# Engineering a nanobody against coenzyme PQQ synthesis protein D

The target was coenzyme PQQ synthesis protein D from *Hydrogenobacter thermophilus*.

Target sequence: MIEYEKIPILKKGVVLRETANRKLLLIPEGYIELDDVSWDILRRCDGTKKLGEIIEELKSVYTGDPKIIEEDTLQLLMELKKECLLDFFSS

Starting nanobody, numbered sequentially rather than by an antibody scheme: DVQLQASGGGSVQAGGSLRLSCVASQNVRRFLEMGWYRQVPGSQRERVALIVFGNTNYAGSVEGRFTISRDNAKNSIYLQMNNLKPEDSAVYYCRASLLGTYWGQGTQVTVSS

This is the structural model for those sequences.
């Protein structure tokens, strides 16, 4: 997997916020309301973990087909990268 | 853009069954989270059933009676509702999310005693 050794992190100005029953991704243009699983994935993208480590944590927390967990996680992160909200770094 | 079209609502007597359908304009495989919510006037929309990472989750009030499923070939998700009760009466909404949330327009379910 090309990105497994890289460290995903939200870009500057992109911040997770949780209030009462709402989970938000704050962006320069406003916000995106997140479902619980997207929030859980993104809170792990704090610059301290490789993508491979994040996926293994998700496999340990969620029941389901490990391949689906991996594919869905990658799909979310690649969509954020496409929107310039997240990047991947080496080391 | 993503469009969700919900259908299958109607009136039924208590103990009856209904099957709700939600057809997506995009491949349902692409969504991280899909599910059904319901709302009674004057109340918040509540979660009924959810598919995440291929696993199903249900509200306690419907567990054992409702079944959510996905058919990728038909770009659809379904809610099979069995042993319906008057308290299940509500407008039912399908929901899907991947970097944002999309809602269907809702379908009315009315269960009479």
């Amino acid at each position: 997997m090309i990105e497994y050794e890289k460290i995903p992190i939200l870009k500057k100005g992109v911040v997770l916020r949780e209030t009462a029953n709402r989970k938000l991704l704050l962006i320069p243009e406003g916000y995106i309301e997140l479902d619980d699983v997207s929030w859980d994935i993104l809170r792990r993208c704090d610059g301290t973990k490789k993508l491979g480590e994040i996926i293994e944590e998700l496999k340990s927390v969620y029941t389901g087909d490990p391949k689906i967990i991996e594919e869905d996680t990658l799909q979310l992160l690649m969509e954020l990268k496409k929107e310039c909200l997240l990047d991947f770094f080496s080391s | 853009d993503v469009q969700l079209q919900a259908s299958g609502g109607g009136s039924v007597q208590a103990g009856g069954s209904l099957r709700l359908s939600c057809v997506a304009s995009q491949n349902v495989r692409r969504f991280l989270e899909m599910g059904w919510y319901r709302q009674v006037p004057g109340s918040q929309r509540e979660r009924v059933a959810l598919i995440v990472f291929g696993n199903t989750n249900y509200a306690g009030s419907v567990e054992g009676r409702f079944t959510i499923s996905r058919d990728n070939a038909k770009n659809s998700i379904y809610l099979q509702m069995n042993n319906l009760k008057p308290e299940d009466s509500a407008v039912y909404y399908c929901r899907a999310s991947l970097l944002g949330t999309y809602w269907g327009q809702g379908t009315q379910v009315t269960v009479s005693s």

All structures and binding effects described here were computed from models of the complex, not measured.

## The CDR2 edge of the interface

The first variant carried N55A in CDR2. The binder's Asn55 had rested against target Thr63 and hydrogen-bonded to its backbone. The substitution was predicted to strengthen binding greatly, and the variant became the parent, the design on which further substitutions were made.

Ala55 only grazed target Thr63 and Gly64, and binder Ser97 lost a hydrogen bond to target Asp35. However, binder Phe53 gained a main-chain hydrogen bond with target Asp65 and contact with Ile68. The smaller side chain probably let the loop settle into a better position.

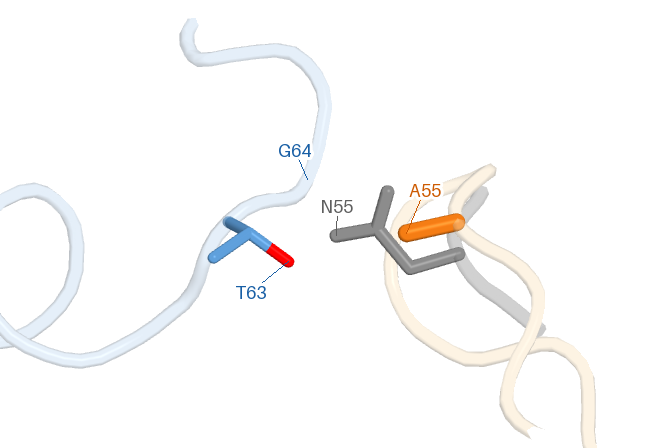
N55A beside target Thr63 and Gly64, with the old side chain in gray, the new one in orange and target residues in blue. Here and below, any dashes link polar atoms that lie close in one sampled model; the description keeps to bonds found in a majority of the models.

## CDR1 and CDR3 around target Asp35 and the helices

The next variant combined R30K, R95W and S97Q. Binder Arg30 had lain against target Gln75 and made a backbone hydrogen bond to it, while Ser97 and, marginally, Arg95 touched target Asp35. Predicted affinity fell sharply, and the parent was kept. The complex could not be modelled reliably, so no new contacts were available to single out a cause.

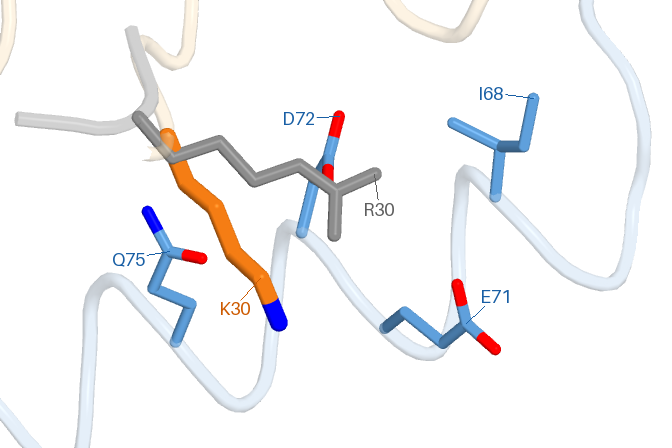
R30K with target Ile68, Glu71, Asp72 and Gln75.

E33R, R95Y and L99P were then made together. Binder Glu33 had sat against the similarly charged target Asp35, which Arg95 brushed, and Leu99 had contacted target Leu76, Glu79 and Leu80. The set was predicted to be strongly deleterious and was dropped. No dependable binding geometry emerged. Proline may have distorted CDR3 while removing nonpolar contact, but its effect was not isolated.

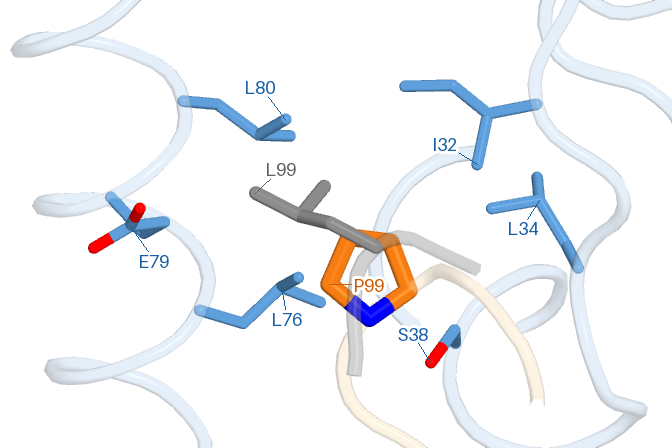
L99P among target residues including Leu76, Glu79 and Leu80.

Within CDR3, L99N was paired with T101I. Leu99 had the same three partners, and Thr101 lightly touched target Glu33, Leu34 and Asp35. This variant was predicted to bind more weakly and was set aside. Asn99 retained only Glu79, although Ile101 now packed against target Glu33 and Leu34, and binder Ser97 and Leu98 gained hydrogen bonds. Losing contact with two target leucines, which are poor partners for a polar amide, plausibly outweighed these gains.

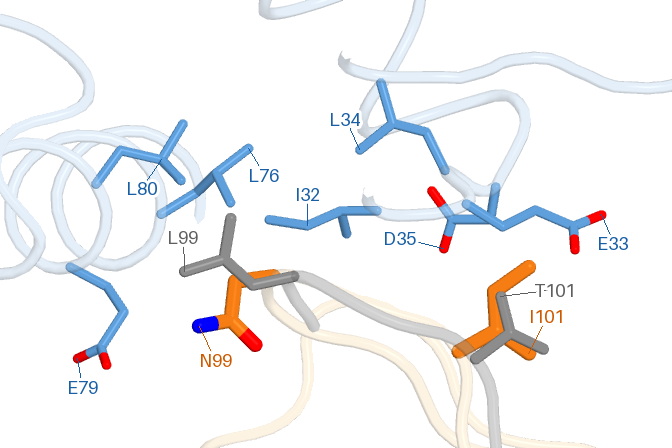
L99N and T101I with target residues including Glu33, Leu34, Leu76, Glu79 and Leu80.

L32I and G100R altered both loops. Binder Leu32 had contacted target Val37, Ser38, Ile41 and Asp72, whereas Gly100 scarcely reached target Ile32 and Glu33. Predicted affinity rose, and both substitutions were carried forward.

The binder's new Ile32 met target Val37, Asp72 and Leu76. Arg100 lay against the target's Ile32 and formed a salt bridge with Glu83, and binder Ser97 regained its hydrogen bond to target Asp35. Placing a side chain where glycine had offered none may have helped, although the two substitutions were not tested separately.

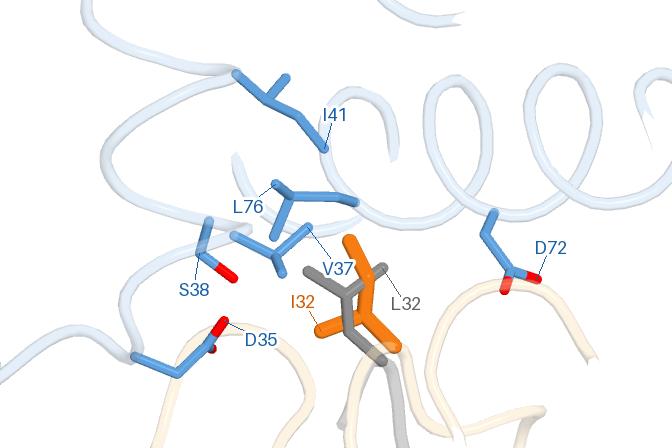
L32I with target residues including Val37, Ser38, Ile41, Asp72 and Leu76.

The following variant carried F31L, I32L and S97A. Binder Phe31 had grazed target Asp72, while binder Ile32 and Ser97 made the contacts just described. The combination was predicted to impair binding severely and was discarded. Leu31 brushed target Gln75, Leu32 exchanged target Leu76 for Ser38, and Ala97 hardly reached target Asp35. Since leucine had occupied position 32 in earlier parents, suspicion fell on the loss of the serine hydroxyl or of the Phe31 ring, which might support CDR1.

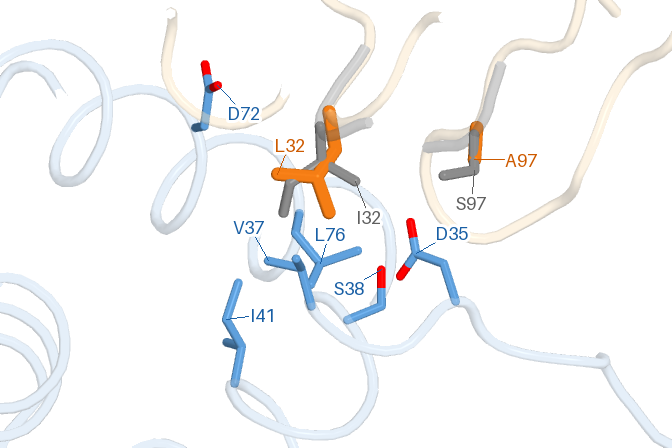
I32L and S97A with target residues including Asp35, Val37, Ser38 and Leu76.

R30T and M34L both lay in CDR1. In this parent, Arg30 formed a salt bridge with target Asp72 besides its contacts with Gln75, and binder Met34 had no consistent target partner. The pair was predicted to improve binding, giving a new parent. Thr30 kept only the backbone hydrogen bond to Gln75, and binder Leu34 likewise made no steady contact. The contacts did not explain the gain, which may have arisen within the nanobody itself.

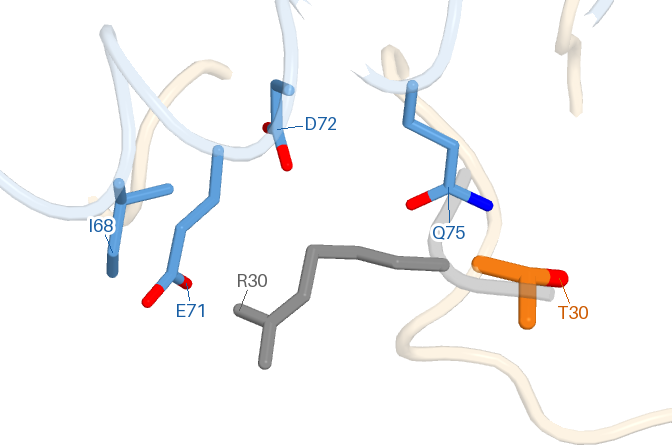
R30T near target Ile68, Glu71, Asp72 and Gln75.

T30Q and R100Y replaced that threonine and the arginine that paired with target Glu83. Together they were predicted to be neutral, so the parent stood. Gln30 made only glancing contact with target Gln75, and Tyr100 still lay against target Ile32 but formed no salt bridge. The charge pair therefore seemed dispensable, at least when this packing remained.

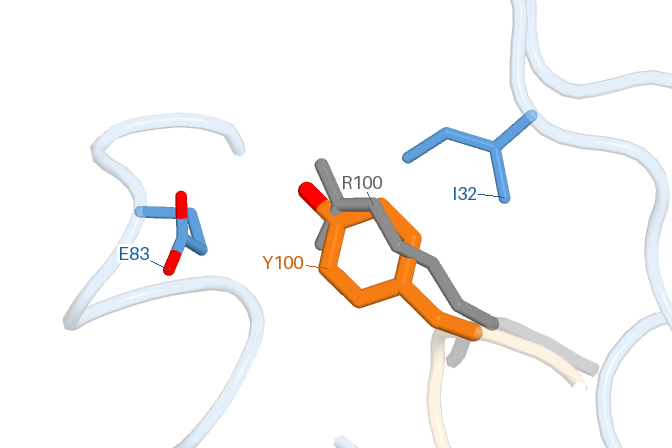
R100Y beside target Ile32 and Glu83.

S97L was made alone, at the serine that touched and hydrogen-bonded to target Asp35. It was predicted to weaken binding drastically and was not retained. Modelling gave no trustworthy arrangement of the two proteins. Leucine is larger than serine and offers a carboxylate no side-chain hydrogen bond, so both crowding and lost polarity could have contributed.

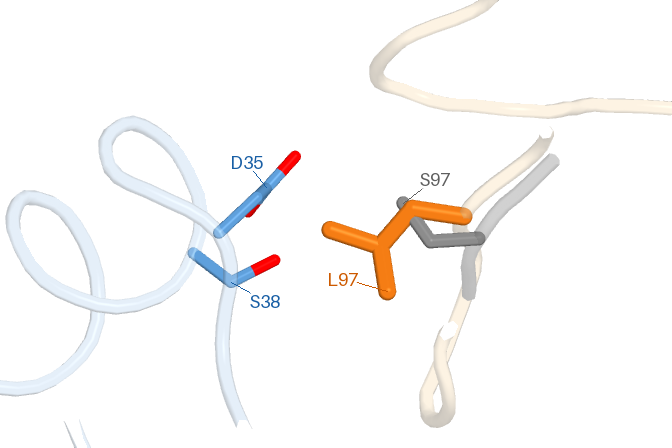
S97L beside target Asp35 and Ser38.

Another variant brought together I32L, E33T and R100Y. Binder Ile32 had contacted target Val37, Asp72 and Leu76, and binder Glu33 still adjoined target Asp35. Arg100 engaged target Ile32 and Glu83. The variant was predicted to bind more tightly and became the parent.

Leu32 now fitted against target Val37, Ser38, Ile41 and Asp72, and Thr33 also met Val37. Tyr100 covered target Ile32, and binder Leu98 gained a backbone hydrogen bond to target Ser38. Relief of the repulsion between two neighboring carboxylates was a reasonable explanation, particularly as R100Y had been part of a neutral pair, but E33T was never examined alone.

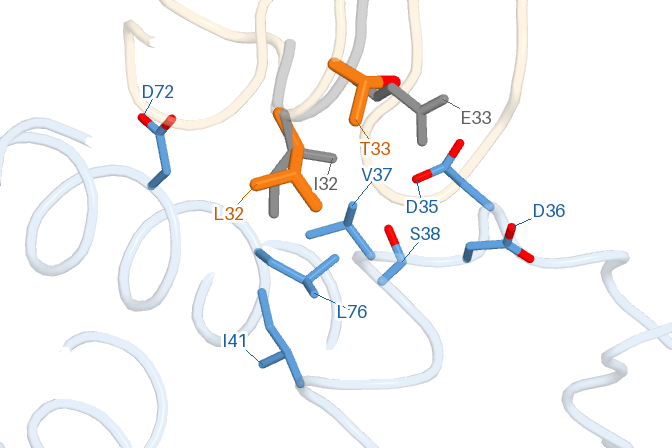
I32L and E33T with target residues including Asp35, Val37, Ser38, Ile41 and Asp72.

S97G, L98Y and L99Y changed three consecutive CDR3 residues. Ser97 by now only skimmed target Asp35. Leu98 contacted target Gln75, Leu76 and Glu79 in addition to Ser38, and Leu99 met target Ile32, Glu79 and Leu80. Predicted affinity fell steeply, leaving the parent in place. No reliable complex was obtained. Two tyrosines may have been too bulky for the leucine sites, or glycine may have loosened the loop.

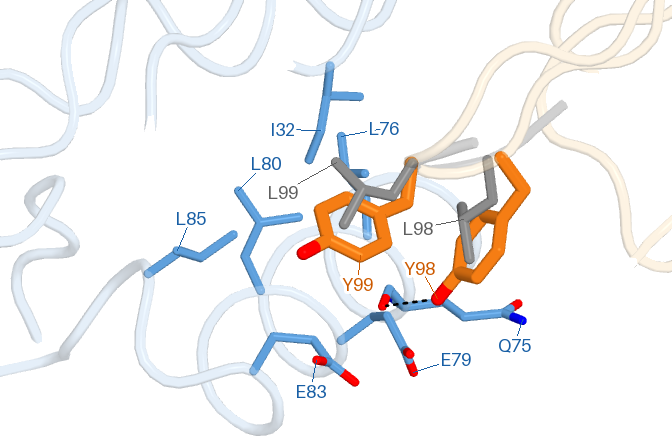
L98Y and L99Y with target residues including Ile32, Gln75, Leu76, Glu79 and Leu80.

## The CDR2 contact patch and positions 30, 97 and 100

F53L changed a binder residue that nestled among target Val37, Tyr62, Ile68, Ile69 and Asp72 and shared a main-chain hydrogen bond with Asp65. The substitution was predicted to be deleterious, and phenylalanine was kept. Leu53 lost both Ile68 and the hydrogen bond. Elsewhere, binder Leu32 and Thr33 lost their packing against Val37, and Leu98 its bond to target Ser38. The ring thus appeared to help seat the other loops as well as fill its own site.

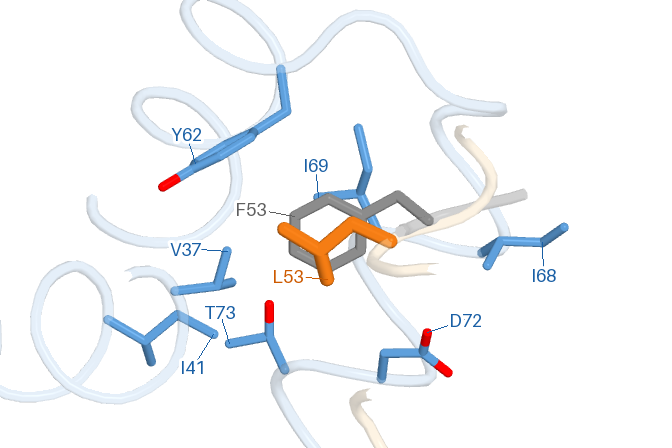
F53L among target residues including Val37, Tyr62, Ile68 and Ile69.

T30S removed a methyl group from a binder residue that, in this parent, only brushed target Gln75. Predicted affinity was essentially unchanged, and threonine stayed. Ser30 made a backbone hydrogen bond to Gln75, which apparently added little.

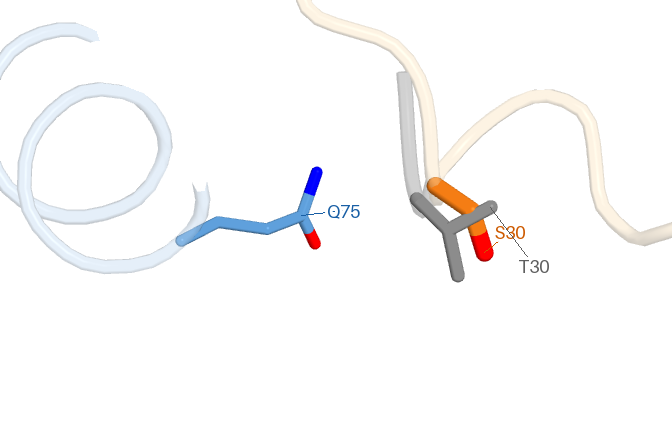
T30S beside target Gln75.

A55E was combined with Y100W. Ala55 had lightly touched target Thr63 and Gly64, and Tyr100 had rested on target Ile32. The pair was predicted to impair binding and was not adopted. Yet Glu55 packed against both of its neighbors and hydrogen-bonded to Thr63, while Trp100 added contact with target Glu83. Only the contact between binder Thr33 and target Val37 was lost. A preference for a small residue at position 55 would fit both this result and N55A, although the tryptophan could also have been responsible.

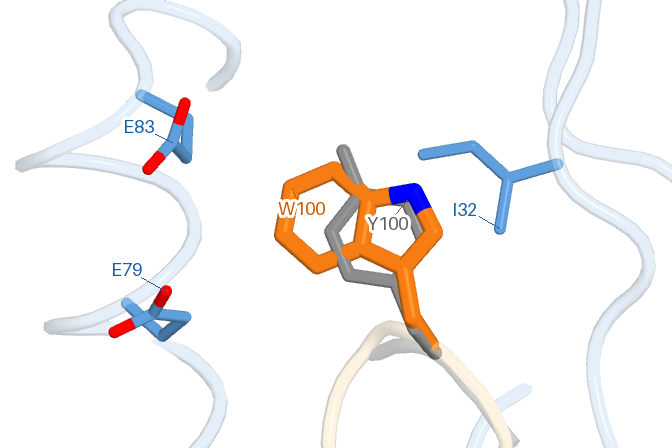
Y100W with target Ile32, Glu79 and Glu83.

T30R restored the original arginine in place of the threonine that grazed target Gln75. The reversal was predicted to be neutral, and the parent was retained. Arg30 recovered the backbone hydrogen bond to Gln75 but not the salt bridge with target Asp72. This tolerance suggested that M34L might have contributed to the earlier predicted gain, though the surrounding sequence had since changed.

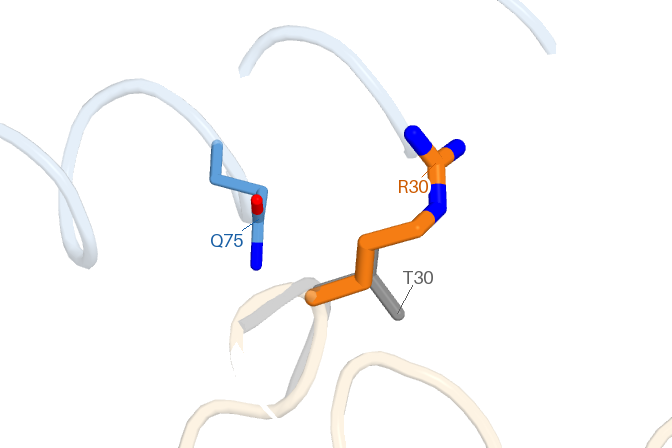
T30R beside target Gln75.

F53M and S97D replaced the ring lying against target Tyr62 and its neighbors, and the serine at the fringe of target Asp35. The variant was predicted to bind far more weakly and was dropped. Its placement on the target was too uncertain for contacts to be assigned. Asp97 might have repelled Asp35, and flexible methionine might have been a poor replacement for a flat ring.

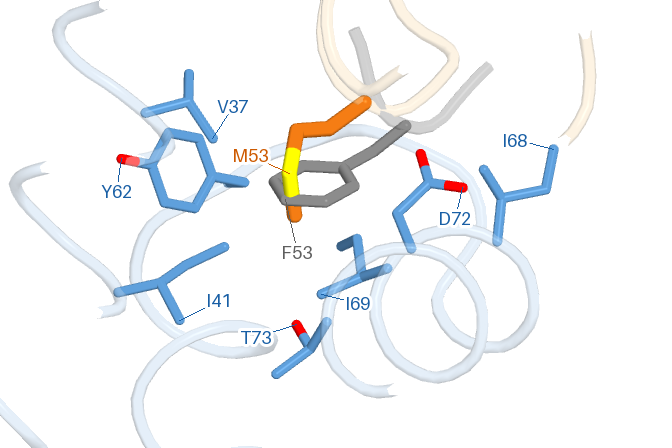
F53M with target residues including Val37, Tyr62, Ile68 and Ile69.

F53W enlarged the aromatic side chain that contacted target Val37, Tyr62, Ile68, Ile69 and Asp72. It was predicted to weaken binding greatly, so Phe53 remained. Trp53 preserved all of these contacts and the main-chain bond with target Asp65, and it even added a hydrogen bond to Asp72. The contacts did not account for the result, although strain in accommodating the larger ring was one possibility.

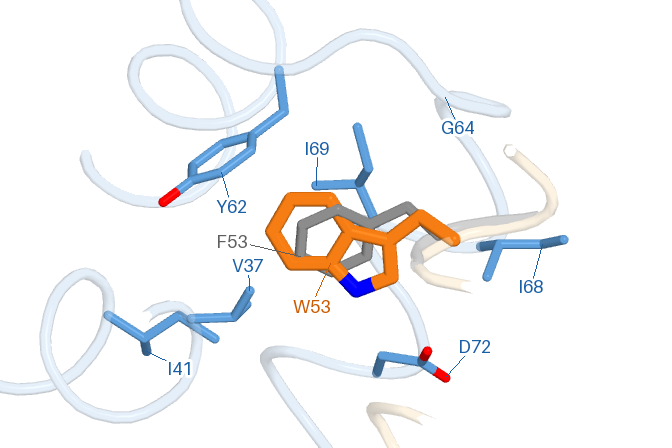
F53W with target residues including Val37, Tyr62, Ile68, Ile69 and Asp72.

## The interface as a whole

The best design was the parent established by I32L, E33T and R100Y. It differed from the start by R30T, E33T, M34L, N55A and G100Y, position 32 having returned to leucine. Its interface was modelled with confidence, and it was predicted to bind far more tightly than the starting nanobody.

Final sequence: DVQLQASGGGSVQAGGSLRLSCVASQNVRTFLTLGWYRQVPGSQRERVALIVFGATNYAGSVEGRFTISRDNAKNSIYLQMNNLKPEDSAVYYCRASLLYTYWGQGTQVTVSS

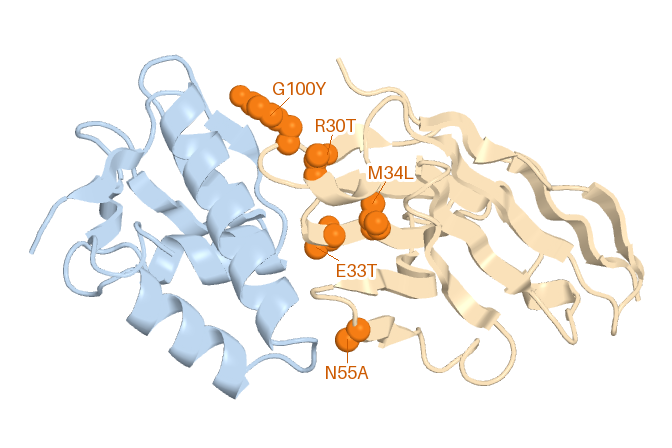
The final complex, with the target in pale blue, the binder in pale orange and side chains that differ from the start as orange spheres.

The predictions favored a largely nonpolar interface spread over all three loops. In CDR2, Phe53 suited the patch around target Val37, Tyr62, Ile68 and Ile69 better than leucine or tryptophan did, with Val52 alongside and a small alanine at position 55. In CDR1, leucine or isoleucine at position 32 covered target Val37 and Asp72, and the best design had uncharged threonine at position 33. In CDR3, Leu98 and Leu99 lay along the target helix from Gln75 to Leu80, while tyrosine or arginine at position 100 reached target Ile32. Binder position 30 accepted several polar side chains.

The models also favored keeping binder Ser97, since every variant that replaced it was predicted to bind far more weakly, although only leucine was tested alone. More tentatively, they argued against acidic residues near target Asp35, larger polar residues at position 55, and replacing the CDR3 leucines. Additional hydrogen bonds did not by themselves raise predicted affinity.